# Side-chain swaps in a nanobody against an XRE-family regulator

The target, an XRE-family transcriptional regulator from Nitrobacteraceae: MVNVAAPIITPAQLRAARAWLGWTQMELSARAGVSKRPIVRYELGRSVPHPETLAALQRALESAGIRFHFVGMMGKGISVL

The starting nanobody: EVQLVESGGGLVQPGGSLRLSCAASGVTSRNNIMGWFRQAPGKGREFVATHELGPTGSRTNYADSVKGRFTISRDNAGNSVYLQMNSLRAEDTAVYYCLFLDLGAHVRLRNPEYWGQGTQVTVSS

Folding the sequences together gives this model.
């Protein structure tokens, strides 16, 4: 059995997903149940949030119909259901 | 225009309870998020809890640090939100701000975000 770290969404993917849904950063904060500051900082490339925060952001966006695409560990885009 | 009136803050001992209330007026849509964020001295405003009303029902979220101790709820009309805070700890000391996010389609072209003035919660022995 091989333990492989899951890919993480990139700032570009986060920005694209949020924009597609028409969500402000505060709306994403409220829907994902995370503080706004880590969202703002990640989208600006200033810091990487705790893994649990990234998972919550990804989960909220996926529940709203976003799919995240990766090639290996590299985030390559989004699509919508 | 949405206006928010907060109440319920105060000084309590560790292990104590408080109930915060926030009443929204001027609400024109049942599609909205209400909730609570808090700000401790020298820190940024952090998420506490939200209650979303939408076409398919309601949804709540809690910060991990408050799960099991805090409960968010709404009145039947949906214009007020409450935060029942039990088992309070010193680290819960902060100004608690009510948030209203209007998700109605008719307001999408402007800032949907409204905040109360804040209510102080102090947990100290």
């Amino acid at each position: 059995m091989v333990n492989v770290a899951a890919p993480i969404i990139t700032p570009a993917q986060l920005r694209a997903a949020r924009a597609w849904l028409g969500w402000t950063q505060m709306e994403l904060s409220a829907r994902a149940g995370v503080s706004k500051r880590p969202i703002v900082r990640y989208e600006l490339g200033r810091s990487v949030p705790h893994p649990e925060t990234l998972a919550a952001l990804q989960r909220a966006l996926e529940s709203a119909g976003i799919r995240f695409h990766f090639v290996g560990m590299m985030g390559k885009g989004i699509s919508v259901l | 225009e949405v206006q928010l009136v907060e109440s319920g803050g105060g000084l309590v001992q560790p292990g104590g309870s408080l109930r915060l209330s926030c009443a929204a007026s001027g609400v024109t849509s049942r599609n909205n998020i209400m909730g609570w964020f808090r700000q401790a001295p020298g820190k940024g405003r952090e998420f506490v809890a939200t209650h979303e009303l939408g076409p398919t029902g309601s949804r709540t979220n809690y910060a991990d640090s408050v799960k099991g101790r805090f409960t968010i709820s709404r009145d039947n009309a949906g214009n007020s939100v409450y935060l029942q805070m039990n088992s309070l700890r010193a680290e819960d000391t902060a100004v608690y701000y009510c948030l209203f996010l209007d998700l109605g389609a008719h307001v999408r072209l402007r800032n949907p975000e409204y905040w109360g003035q804040g209510t102080q919660v102090t947990v100290s022995s």

The site comprises the target's helical residues M26, E27 and S29 to A32, plus loop residues T24 and G33 to S35. Numbering is sequential along each chain, not by antibody convention. All structures and binding effects here are computed rather than measured.

Each candidate is compared with the working design, the best so far, and its swaps carry forward only if it takes over that role.

## R59I/L99G

Binder R59 and L99 graze target R31 and M26, respectively. Suppose R59I/L99G is introduced. What happens to predicted binding?

Prediction: It weakens sharply, and no reliable pose emerges. Glycine may loosen the base of CDR3, though either swap could be responsible.

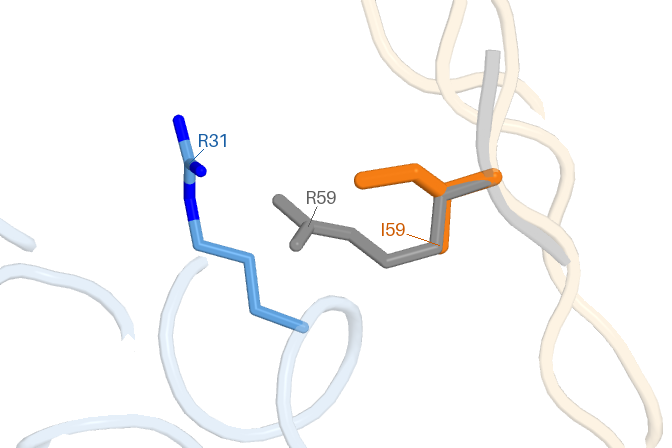
R59I beside target R31, with old side chains gray, new ones orange and target residues blue. Only one of the repeated predictions is pictured each time, with dashes for its possible hydrogen bonds; a bond that most other predictions lack is treated as absent in the text.

## L99I/L101A

Binder L99 brushes target M26, while L101 rests against M26 and E27. Statement: L99I/L101A impairs recognition. True?

Prediction: True, and severely. The pose is uncertain, but alanine probably falls short of the surface that leucine covers.

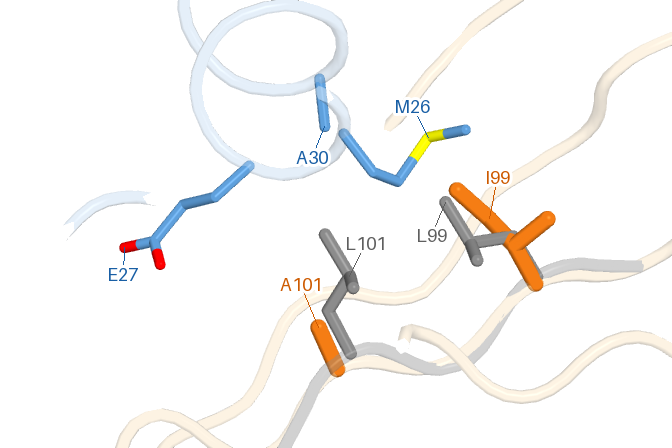
L99I/L101A with target M26, E27 and A30.

## G54T/N111S

Neither binder G54 (CDR2) nor N111 (CDR3) steadily touches the target. Is G54T/N111S beneficial, detrimental or neutral?

Prediction: Detrimental. The model finds no dependable pose, and the original contacts offer no explanation.

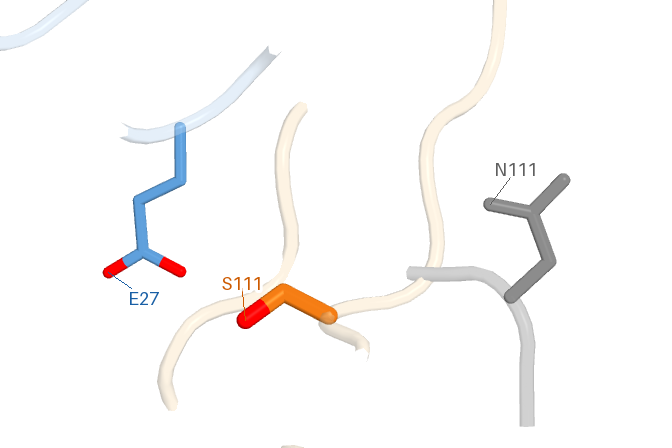
N111S near target E27.

## L101V/L103K/R108T

Binder L101 meets target M26 and E27, L103 meets E27, and R108 skims G22. How does L101V/L103K/R108T change predicted affinity?

Prediction: It falls steeply, with no convincing pose. Lysine could in principle pair with E27, but losing both leucines' nonpolar packing may matter more.

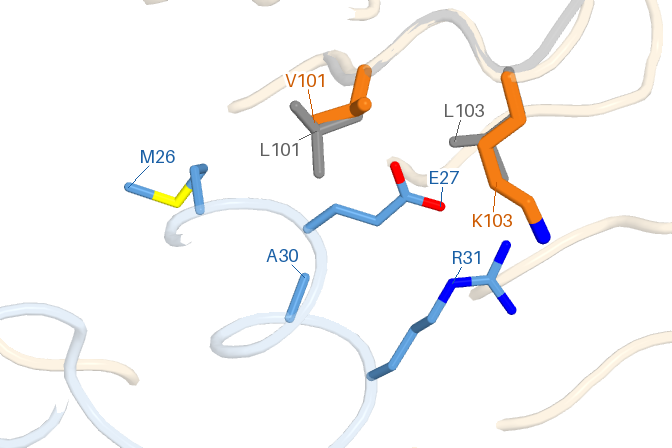
L101V/L103K with target M26, E27, A30 and R31.

## I33E/L101F

Binder I33, in CDR1, lies against target A30 and R31, and L101 against M26 and E27. Does I33E/L101F help, hurt or do neither?

Prediction: It hurts badly, leaving the pose unresolved. Glutamate may be poorly hydrated beside A30, or the phenyl ring may crowd the helix.

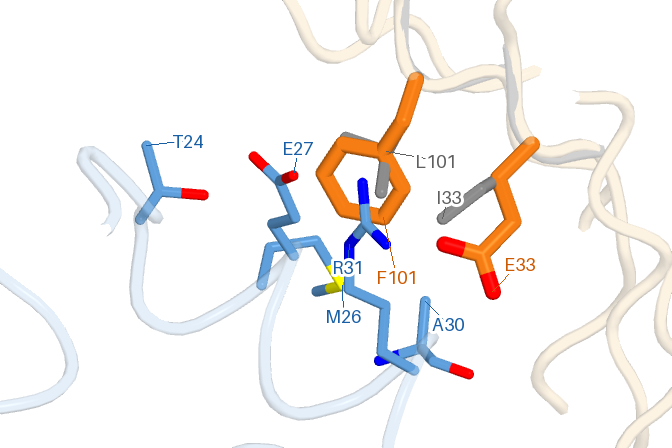
I33E/L101F with target M26, E27, A30 and R31.

## P55S/A105V

Binder P55 (CDR2) and A105 (CDR3) make no lasting target contact. Suppose P55S/A105V is introduced. What happens to predicted binding?

Prediction: It becomes much weaker, without a trustworthy pose. Contacts do not explain this, though losing proline could relax CDR2.

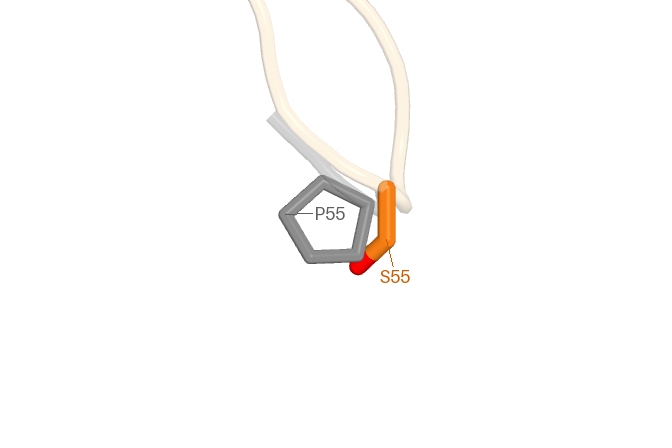
P55S, with no target residue close enough to draw.

## L103Q/R108Y

Binder L103 leans on target E27, and R108 grazes G22. Statement: L103Q/R108Y impairs recognition. True?

Prediction: True. The pose shifts, leaving Q103 brushing target R31 and Y108 brushing W20. Binder L101 gains R31, but I33 loses A30 and E113 loses M26, while R59 meets the target's own, like-charged R59. The lost packing and added repulsion may explain the decline.

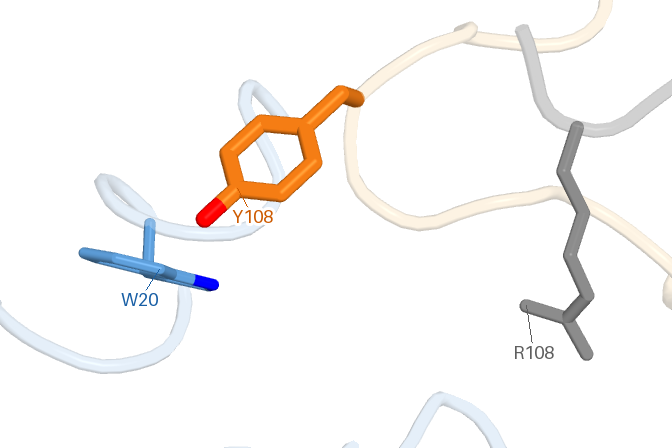
R108Y near target W20.

## E52T/L99M/E113M

Binder E52 forms a salt bridge with target R31, L99 skims M26, and E113 lies against M26. Is E52T/L99M/E113M beneficial, detrimental or neutral?

Prediction: Neutral, so the working design stays. In a shifted pose the salt bridge disappears, and binder I33 and T50 lose their packing against target A30. However, M99 reaches A30, M113 covers M26 and E27, and L101 gains R31. Packing by the flexible methionines plausibly offsets the losses.

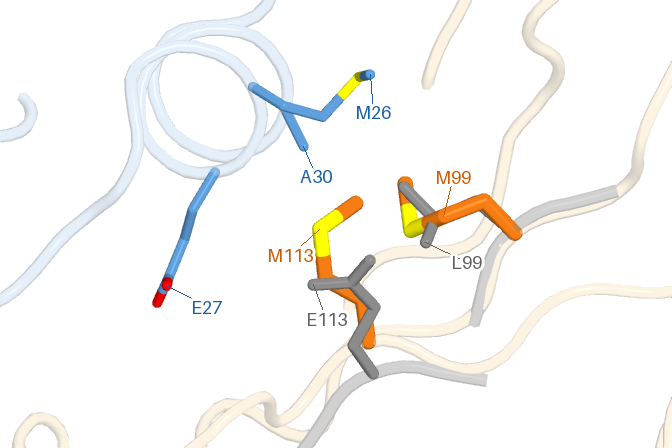
L99M/E113M with target M26, E27 and A30.

## T50F/L99V/R108Y

Binder T50 nestles against target A30 and hydrogen-bonds to its backbone; L99 and R108 graze M26 and G22. How does T50F/L99V/R108Y change predicted affinity?

Prediction: It drops sharply, and the pose is unreliable. Phenylalanine lacks threonine's hydroxyl and needs far more room, making it a likely contributor.

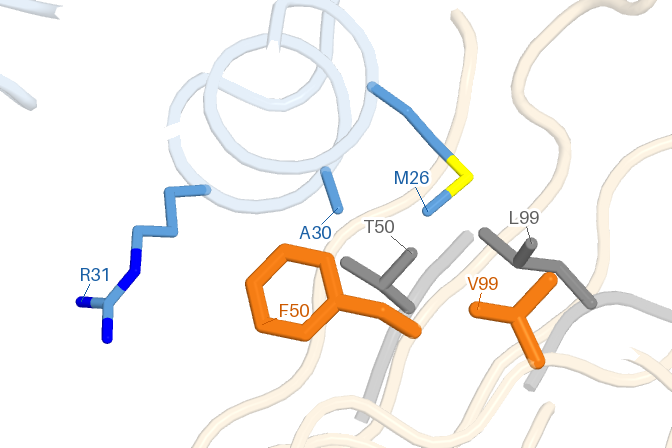
T50F/L99V with target M26, A30 and R31.

## T50E/L103V

Binder T50 hydrogen-bonds to the backbone of target A30, and L103 rests on E27. Does T50E/L103V help, hurt or do neither?

Prediction: It hurts greatly, with no settled pose. A charged glutamate cannot donate a hydrogen bond as threonine can, and valine may be too short to reach E27.

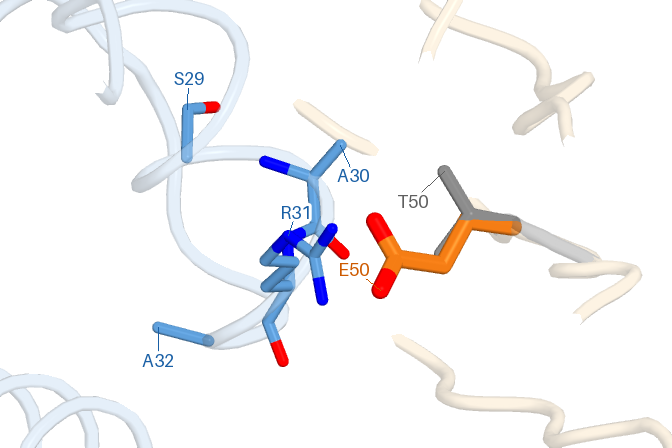
T50E with target S29, A30, R31 and A32.

## R59Q/L103Y

Binder R59 lightly touches target R31, while L103 sits against E27. Suppose R59Q/L103Y is introduced. What happens to predicted binding?

Prediction: It weakens, and the pose is unclear. Removing a positive charge near R31 looks helpful on paper, but tyrosine may fit poorly in leucine's place.

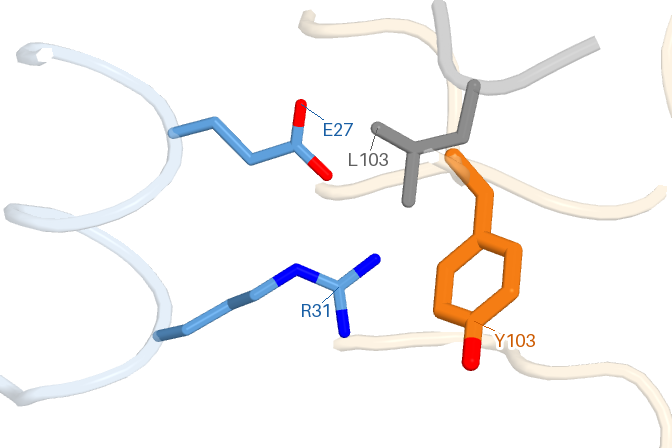
L103Y with target E27 and R31.

## G54I/H106F/P112K

Binder G54, H106 and P112 all lack steady target contacts. Statement: G54I/H106F/P112K impairs recognition. True?

Prediction: Not true; recognition improves, and this candidate becomes the working design. None of the new side chains holds a contact either, so the gain is unexplained. Altered loop shape is one possibility.

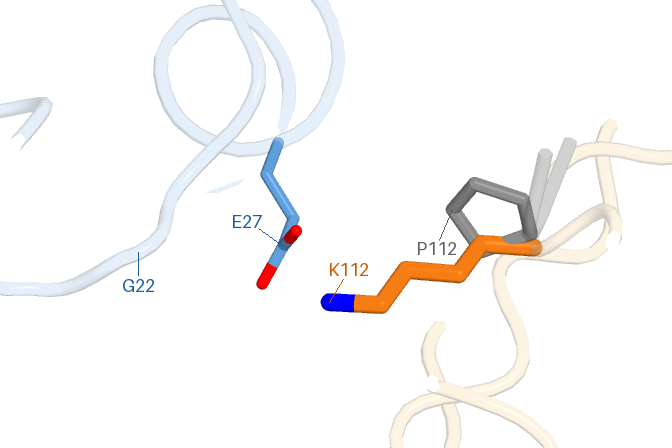
P112K with target G22 and E27.

## T50M/L103Q

Binder T50 touches target A30 and bonds to its backbone, and L103 contacts E27. Is T50M/L103Q beneficial, detrimental or neutral?

Prediction: Strongly detrimental, with no credible pose. Methionine, like phenylalanine and glutamate, is larger than threonine and lacks its hydroxyl. L103Q, seen earlier in a weaker candidate, may share the blame.

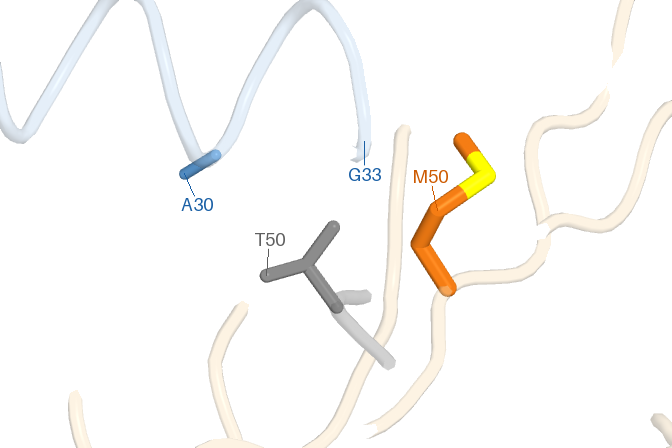
T50M with target A30 and G33.

## L99F/L101I

Binder L99 grazes target M26, and L101 covers M26 and E27. How does L99F/L101I change predicted affinity?

Prediction: It plunges, and the pose is undetermined. Both swaps stay hydrophobic, suggesting that shape matters: a rigid ring or a branch nearer the backbone may not fit.

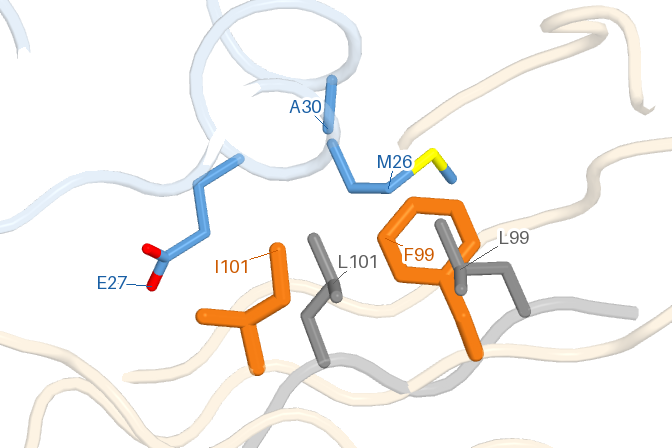
L99F/L101I with target M26, E27 and A30.

## A105T/N111S

Neither binder A105 nor N111 keeps a steady hold on the target. Does A105T/N111S help, hurt or do neither?

Prediction: It helps, giving a new working design. S111 now lies against target E27 and hydrogen-bonds to it, while T105 makes no steady contact and binder F37 loses M26. A small hydroxyl suits an acidic partner, yet N111S also appears in the weaker G54T/N111S candidate, so any benefit seems to depend on context.

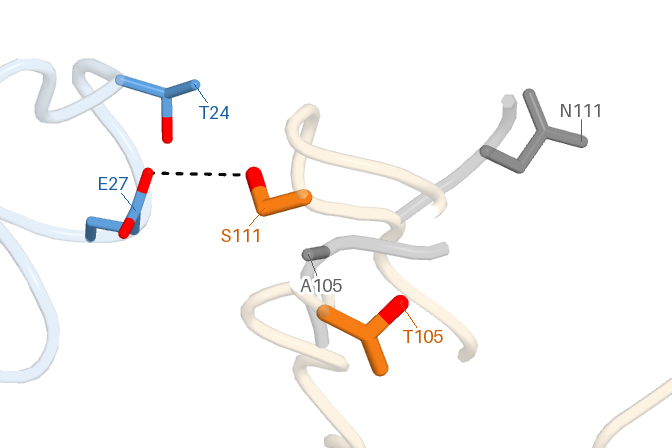
A105T/N111S with target T24 and E27.

## G104P/L109R

Binder G104 and L109, both in CDR3, have no persistent target contact. Suppose G104P/L109R is introduced. What happens to predicted binding?

Prediction: It improves, and both swaps join the working design. P104 only brushes target E27, and R109 finds no steady partner, so contacts explain little. Proline may stiffen the loop beside L103.

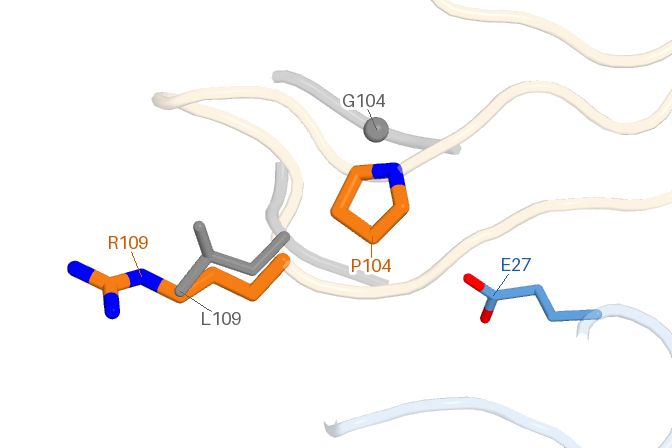
G104P/L109R near target E27.

## I33F/L103F/S111D

Binder I33 meets target A30 and R31, L103 rests on E27, and S111 hydrogen-bonds to E27. Statement: I33F/L103F/S111D impairs recognition. True?

Prediction: True, drastically, and no firm pose remains. Aspartate probably repels E27 where serine bonds to it, and the two rings may crowd the helix.

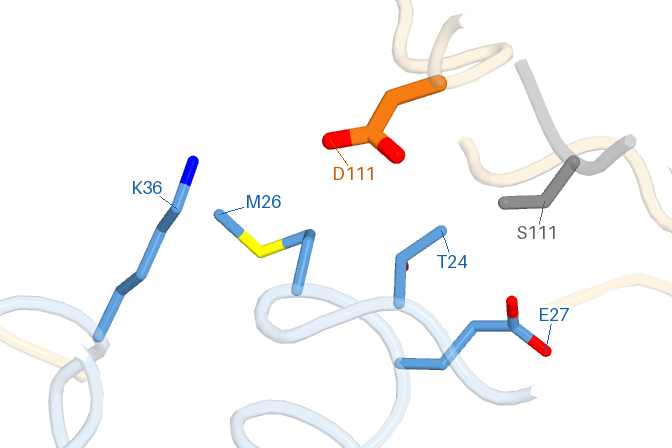
S111D with target T24, M26, E27 and K36.

## L99D/L101N

Binder L99 skims target M26, while L101 presses against M26 and E27. Is L99D/L101N beneficial, detrimental or neutral?

Prediction: Highly detrimental, with the pose in doubt. Charged and polar groups likely lose their water beside the nonpolar M26 without gaining a partner.

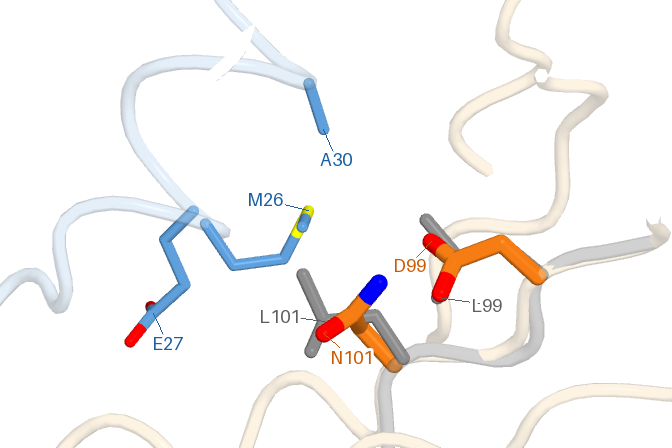
L99D/L101N with target M26, E27 and A30.

## The final design

The best design overall: EVQLVESGGGLVQPGGSLRLSCAASGVTSRNNIMGWFRQAPGKGREFVATHELIPTGSRTNYADSVKGRFTISRDNAGNSVYLQMNSLRAEDTAVYYCLFLDLPTFVRRRSKEYWGQGTQVTVSS

It carries G54I/G104P/A105T/H106F/L109R/N111S/P112K and is predicted to bind far better than the start, with a confidently modelled interface.

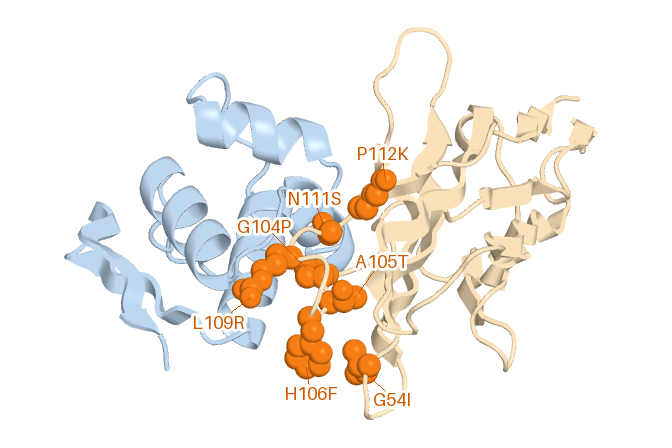
The final complex, with the target pale blue, the binder pale orange and changed side chains as orange spheres.

## What this target wants

The predictions favor nonpolar cover for target M26 and E27. Binder L101 and L103 supply it, with E113 and W115 also lying against M26. A small hydroxyl at binder position 111 can bond to E27.

At target A30 and R31, the favored arrangement uses aliphatic I33, compact T50 bonding to A30's backbone, and acidic E52 pairing with R31, although that salt bridge appears replaceable when packing is added elsewhere. Framework N61 bonds to R31's backbone, and F47 covers target G33 to S35 with a backbone hydrogen bond to S35. Neither is varied here.

The predictions disfavor replacing binder I33, T50, L101 or L103, and placing an acid at position 111. Position 99 appears to accept leucine or methionine, but none of the other residues tried. The gains come from changing loop residues that initially lack steady contacts, though such changes can also hurt. Because every candidate combines swaps, each single-position preference remains an inference.